# Designing a nanobody against a Colwelliaceae DUF3630 protein

A lone tryptophan, the only one in the target sequence, sits in a strand at the binding site of this DUF3630 family protein from Colwelliaceae. Nearby lie a helical face mixing leucines with acidic residues and a strand near the chain's end.

Target: MNQAILFNDDFQYIDAQSCWCFTGMLSGARITIYIQAPKRDITDALKFELEELIEDYLEDEEPDEDNIIRLTI

Starting nanobody (VHH): EVQLLESGGGLVQAGDSLRLSCAASGRTRSIVAMGWFRQAPGKEREFVAAITVIFGTLYYADSVKGRFTISRDNAKNTVYLQMNSLKPEDTAIYYCAAKTPYNNGDPRRPEDLDYWGQGTQVTVSS

Modelled complex:
């Protein structure tokens, strides 16, 4: 059963790893998200797209045992 | 699940153009990349072109750069392959394929694609 994740609006791009990193709260746990993807200027539209991707992912999947989600897009 | 349906294949002369279409249906929100692969008789399936959904990154095989263009219709979950200046060596079955985020591979590698269409035949005569 899915529950809504509440994102913390803490998006950043980690150049060394070529990934986006941000967090959210799911069922009282902090979830850390890494998305391997190209760097872009951070905009509200990009944030919305990445958040929707994670919401769709969580409909069928769970974070790992360390509360991490890792995706490549 | 996701279903992919190709169309637009056929028999043409060298130098002609064709446009392939691939319509995705089902749980299409899970698609993060779509692309085209082809297989000629007696050969392994090879990468042709791919496009990523959120970032719009384009990939082309060296053999088709400058002749083929991949594009995506944002509203229709449909990807197109415009094939110009066709050569006999482009003759193959062309397959549409899609990648989901559950597979963290490269959309240019066939083993990293999650869904495949049935294929459409393209035949280019001399």
């Amino acid at each position: 059963m899915n529950q809504a994740i509440l994102f913390n609006d803490d998006f950043q791009y980690i150049d060394a790893q070529s990934c986006w990193c941000f967090t959210g709260m799911l069922s009282g746990a902090r979830i850390t998200i890494y998305i391997q993807a190209p760097k872009r200027d951070i905009t509200d539209a990009l944030k919305f797209e990445l958040e929707e991707l994670i919401e769709d992912y969580l409909e069928d999947e769970e974070p790992d045992e360390d509360n991490i989600i890792r995706l490549t897009i | 699940e996701v279903q992919l349906l190709e169309s637009g294949g056929g028999l043409v002369q060298a130098g002609d153009s064709l446009r392939l279409s691939c319509a995705a249906s089902g749980r299409t929100r899970s698609i993060v990349a779509m692309g085209w692969f082809r297989q000629a008789p007696g050969k392994e399936r090879e990468f042709v072109a791919a496009i990523t959904v959120i970032f719009g990154t384009l990939y082309y095989a060296d053999s088709v750069k400058g002749r083929f263009t991949i594009s995506r219709d944002n509203a229709k979950n449909t990807v197109y392959l415009q094939m110009n200046s066709l050569k006999p060596e482009d003759t193959a079955i062309y397959y549409c394929a899609a990648k989901t985020p559950y597979n963290n591979g490269d959309p240019r590698r066939p083993e990293d694609l999650d869904y495949w269409g049935q294929g459409t035949q393209v035949t280019v005569s001399s």

All structures and binding effects here are computed, not measured. Numbering runs sequentially along each chain, not by an antibody scheme.

In CDR1, the binder's R27 forms salt bridges with target E59 and D60, R29 pairs with E59, and V32 rests against I73. In CDR2, I54 meets target E49, L53 and I73, while F55 nestles among W20, A37, P38, R40, L46 and I73. CDR3 spans the helix and strand.

Every substitution is in the binder, and each mutant is compared with the parent sequence, the best design so far.

## R27A and P101A

What happens with alanine at both CDR1 position 27 and CDR3 position 101?

Prediction: Binding is reduced. In the parent, R27 pairs with target E59 and D60 and hydrogen-bonds to the D56 backbone, while P101 lies against L53 and L71. Alanine offers neither charge nor a ring, but the mutant cannot be placed reliably, and either substitution could be responsible.

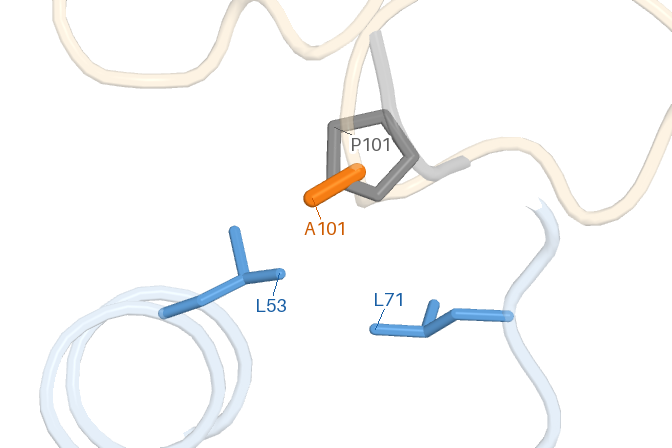
P101A beside target L53 and L71, with the old side chain gray, the new one orange and target residues blue. These views use one predicted model apiece and draw its polar contacts as dashes; the text follows the consensus of the predictions, so the two can differ.

## K99P

How does proline compare with lysine at CDR3 position 99?

Prediction: The modelled interaction gets much weaker. K99 donates a hydrogen bond to the backbone of target T72. Proline has no donor and constrains the backbone, both plausible causes, though the mutant's pose is uncertain.

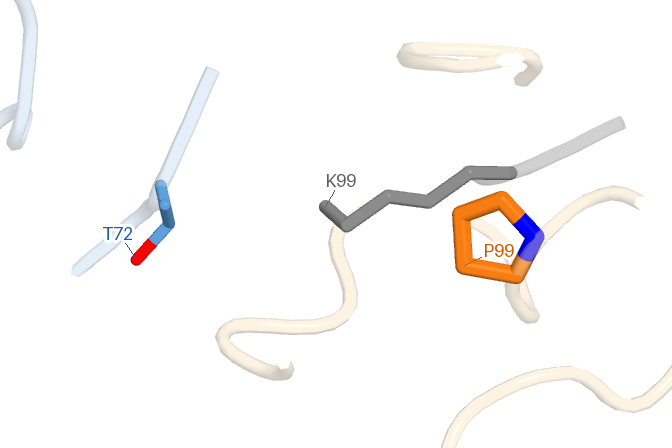
K99P beside target T72.

## N104M

What does methionine do at CDR3 position 104?

Prediction: This mutant is expected to be a weaker binder. N104 hydrogen-bonds to the target backbone at R70 and T72 and leans on L71. No dependable pose emerges, but methionine probably cannot replace the amide's bonds to the strand.

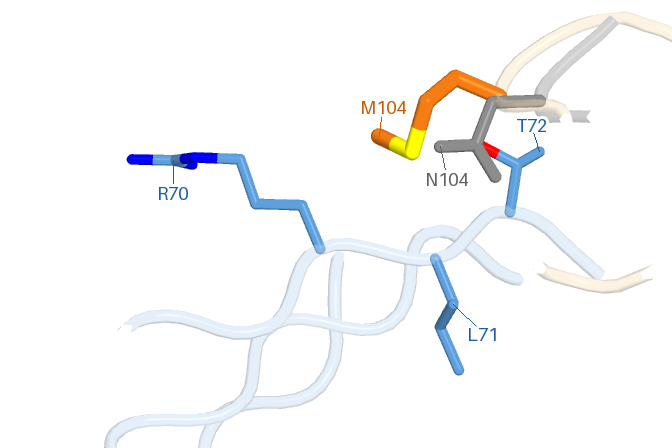
N104M with target R70, L71 and T72.

## K99R

What follows from exchanging lysine for arginine at 99?

Prediction: Binding is greatly improved. R99 keeps the hydrogen bond to the target's T72 backbone, while binder Y102 loses contact with target Y57. These contacts do not explain the gain, though arginine's longer reach and broad guanidinium group may give better bonding geometry. K99R joins the parent sequence.

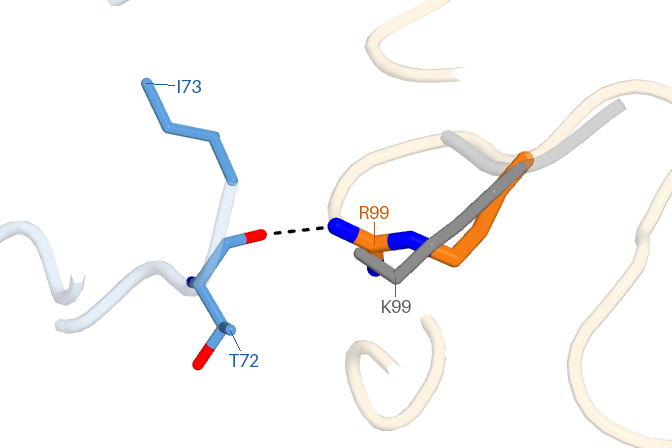
K99R near target T72 and I73.

## R29T and Y102W

How does threonine at CDR1 position 29 combine with tryptophan at CDR3 position 102?

Prediction: The pair is computed to be strongly unfavorable. In this parent, R29 forms salt bridges with target D56 and E59, and Y102 rests against E61. Lost charge, added bulk or both could matter, and the mutant has no trustworthy pose to distinguish them.

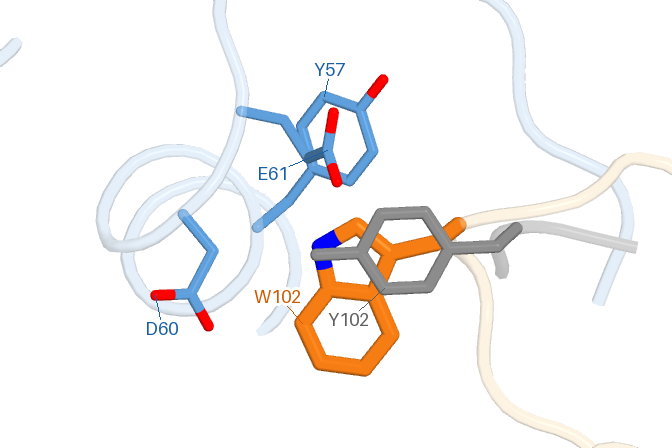
Y102W with target Y57, D60 and E61.

## R29G

What if position 29 becomes glycine?

Prediction: The substitution is predicted to diminish binding. The salt bridges to target D56 and E59 vanish, and G29 only grazes D56. Binder Y102 gains contact with Y57 and a hydrogen bond to D60, apparently too little to offset losing a positive charge beside the acidic helix.

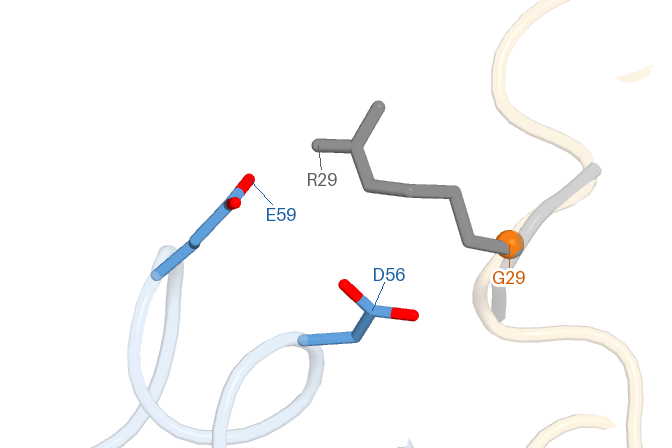
R29G beside target D56 and E59.

## Y102M

What is the effect of methionine at 102?

Prediction: The modelled interaction gets stronger. Tyrosine's contact with target E61 gives way to a hydrogen bond between the backbones of M102 and target T72, although binder I54 loses contact with L53. A flexible side chain may let the loop settle against the strand. Y102M is carried forward alongside K99R.

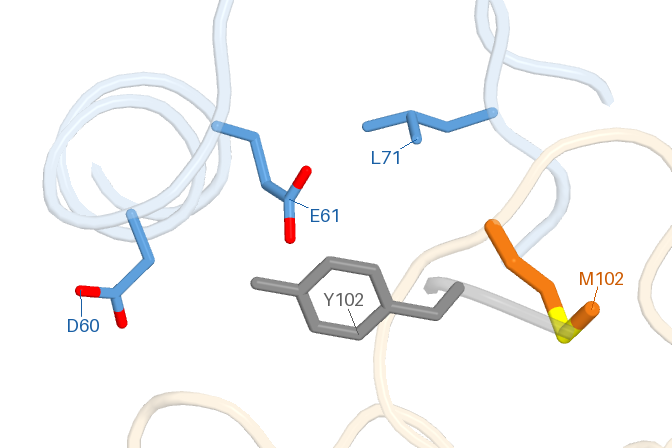
Y102M with target D60, E61 and L71.

## R29K and G105S

How do lysine at 29 and serine at CDR3 position 105 fare together?

Prediction: Binding is sharply reduced. R29 now lies against target D56, whereas K29 merely brushes D56 and E59. Position 105 skims T72 as either glycine or serine, and binder I54 regains L53. Such small shifts do not explain the drop, and this mutant alone cannot assign it.

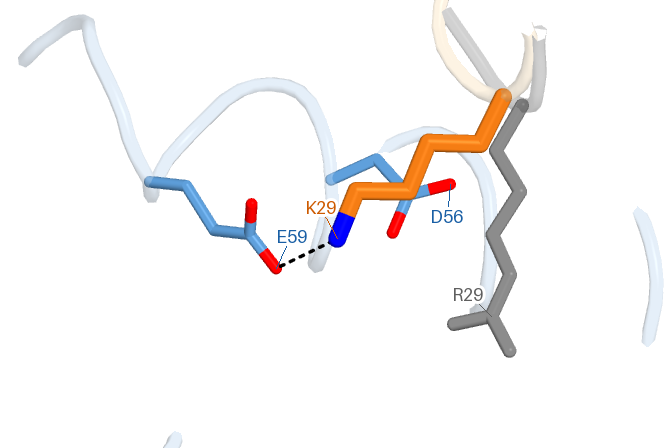
R29K with target D56 and E59.

## R29K

What does lysine at 29 do alone?

Prediction: Binding is essentially unchanged, and the parent stays. K29 has only glancing contact with target D56 but preserves the charge. This implicates G105S, alone or in combination, in the previous loss. Glycine may permit a loop shape that serine resists.

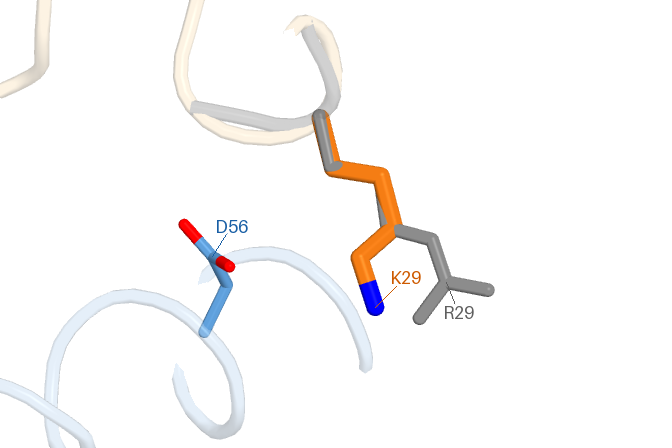
R29K beside target D56.

## R99I

How does isoleucine behave at 99?

Prediction: This mutant is expected to be a much weaker binder, and its placement is uncertain. Like proline, isoleucine's side chain cannot make R99's hydrogen bond to the target's T72 backbone. The position appears to need a long, positively charged donor.

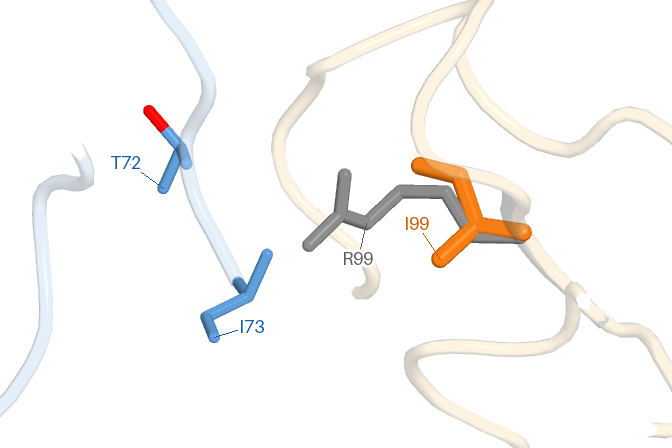
R99I laid onto the earlier design's pose, near target T72 and I73.

## R29K and M102R

What happens when lysine at 29 accompanies arginine at 102?

Prediction: The modelled interaction stays about the same, so the parent is retained. K29 grazes target E52 and D56. R102 keeps methionine's backbone bond to T72, which may explain why a different side chain is tolerated. Binder N103 gains a backbone bond to T72 as N104 loses one, N103 leaves R70, and I54 regains L53.

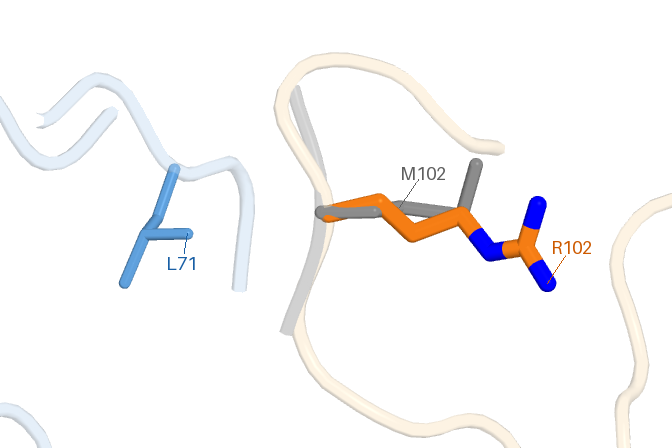
M102R near target L71.

## P101Y and M102H

What do tyrosine at 101 and histidine at 102 do together?

Prediction: The pair is predicted to boost binding. Where proline met target L53 and L71, Y101 lies against D56, Y57, D60 and L71 and hydrogen-bonds to D60 and the D56 backbone. H102 gives up the backbone bond to T72, instead contacting D60 and E61 and hydrogen-bonding to E61.

Elsewhere, binder I54 gains L53 and I73, N103 leaves R70, and N104 trades a backbone bond to T72 for one to R70's backbone. Polar rings plausibly suit this mixed acidic and hydrophobic surface, though neither substitution can be credited alone. Both enter the parent sequence.

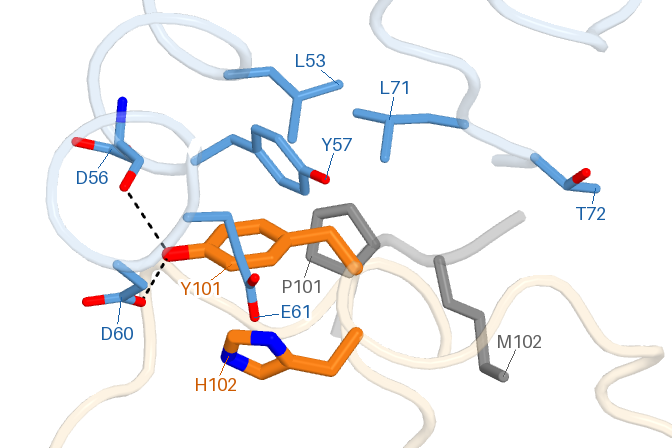
P101Y and M102H among target L53, D56, Y57, D60, E61, L71 and T72.

## Y101K

What does lysine do at 101, beside the acidic helix?

Prediction: It is computed to be highly unfavorable. K101 contacts target L53, D56 and Y57 and forms a salt bridge with D56, but loses tyrosine's contacts with D60 and L71. Binder R27 also pairs with D56, while R29 loses its close fit there. Charge seems a poor replacement for a ring spanning helix and strand.

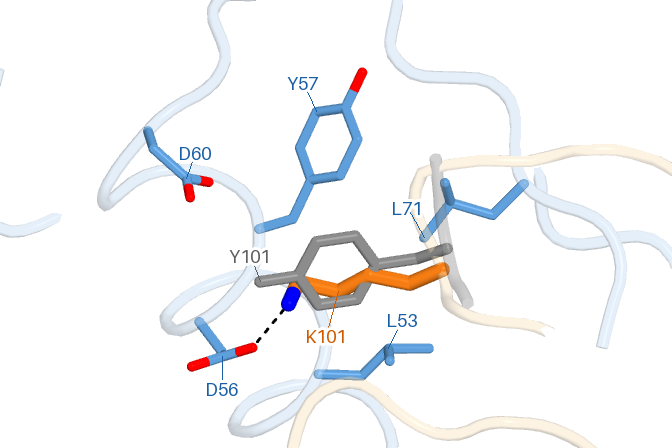
Y101K with target L53, D56, Y57, D60 and L71.

## Y101V

How does valine compare with tyrosine at 101?

Prediction: Binding is reduced. V101 makes hydrophobic contacts with target L53, Y57 and L71 but loses the hydrogen bonds to D56 and D60. Binder H102 shifts from D60 to Y57. Retaining L71 may explain why valine costs less than lysine.

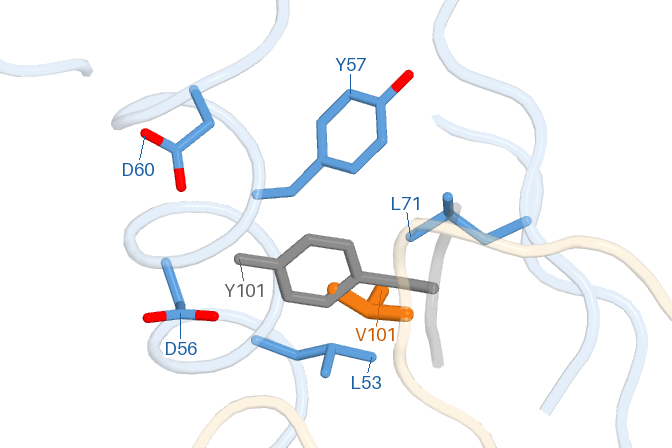
Y101V with target L53, D56, Y57, D60 and L71.

## R29I

What is the effect of isoleucine at 29?

Prediction: The modelled interaction gets weaker. I29 still rests against target D56 but lacks the salt bridges R29 makes with D56 and E59 in this parent. Binder Y101 shifts from D60 toward L53 and D56. Together with glycine and lysine, this suggests that charge matters more than bulk here.

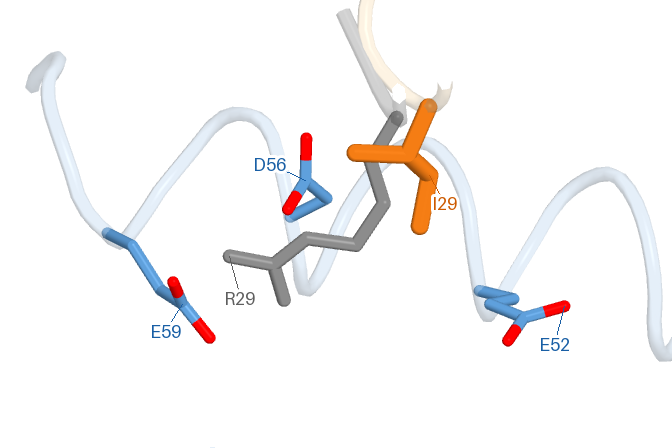
R29I near target E52, D56 and E59.

## I54R and R99Y

What follows from arginine at CDR2 position 54 with tyrosine at 99?

Prediction: A much weaker binder is expected, with no reliable pose. I54 fits against target E49, L50, L53 and I73, a largely hydrophobic patch that may resist a charge. Tyrosine may also disrupt the bond from position 99 to the T72 backbone. Their contributions cannot be separated.

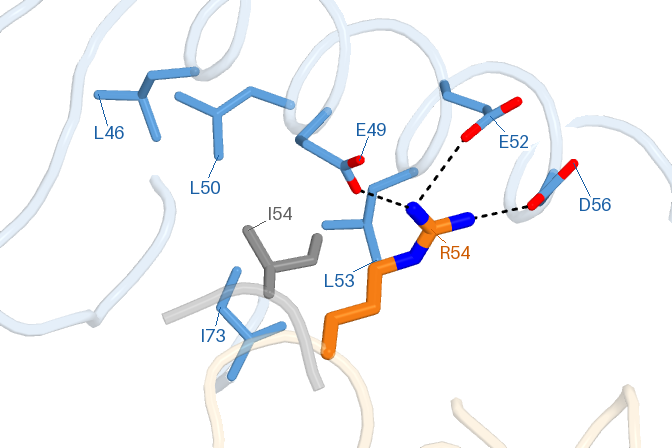
I54R among target L46, E49, L50, E52, L53, D56 and I73.

## N104Y

How does tyrosine fare at 104?

Prediction: It is predicted to diminish binding greatly. Y104 lies against target R70 and L71 and keeps the hydrogen bond to R70's backbone, but loses asparagine's bond and contact with T72. Binder Y101 gains L53, while it and H102 both lose their close fit against D60. As with methionine, a larger residue seems unable to reproduce the compact amide's hold.

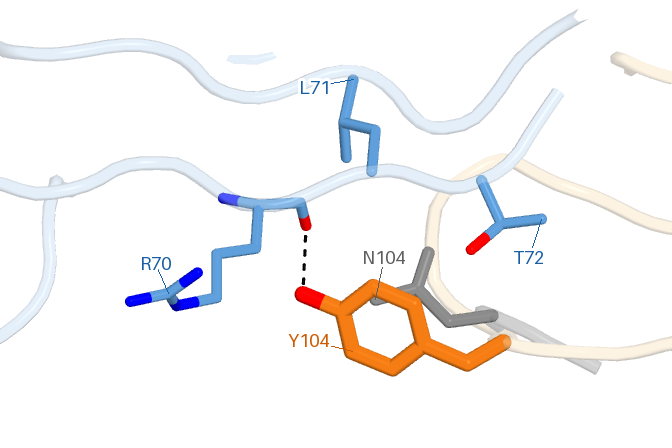
N104Y with target R70, L71 and T72.

## What this target wants from a binder

The best design carries K99R, P101Y and Y102H, the last reached through methionine. It is expected to be a much stronger binder than the starting nanobody, and its interface is modelled with confidence.

Final sequence: EVQLLESGGGLVQAGDSLRLSCAASGRTRSIVAMGWFRQAPGKEREFVAAITVIFGTLYYADSVKGRFTISRDNAKNTVYLQMNSLKPEDTAIYYCAARTYHNNGDPRRPEDLDYWGQGTQVTVSS

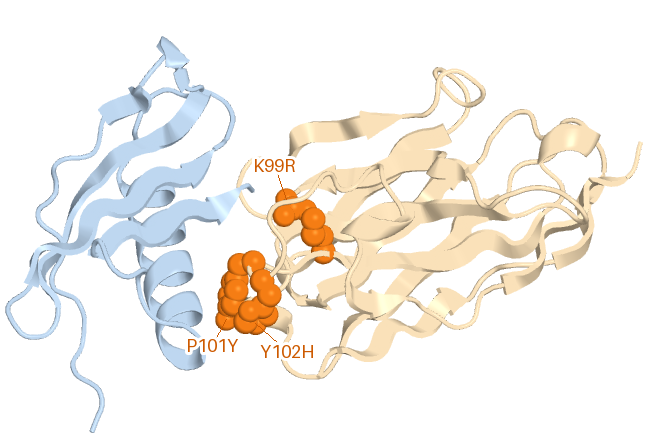
The final complex, with the target pale blue, the binder pale orange and side chains that differ from the start as orange spheres.

Along the target's strand, the predictions favor hydrogen-bond donors: arginine at binder position 99 for the T72 backbone, and asparagine at 104 for the R70 and T72 backbone. Toward the acidic helix, they favor a positive charge at 29, tyrosine at 101 reaching from L71 to D56 and D60, and its partner histidine at 102 facing E61.

Binder R27 adds salt bridges, while V32, I54 and F55 supply hydrophobic contacts around target I73, with F55 reaching W20. These positions are never varied alone, so their case rests mainly on modelled contacts.

The predictions argue against proline or isoleucine at 99, glycine or isoleucine at 29, lysine or valine at 101, bulky replacements at 104, and probably serine at 105.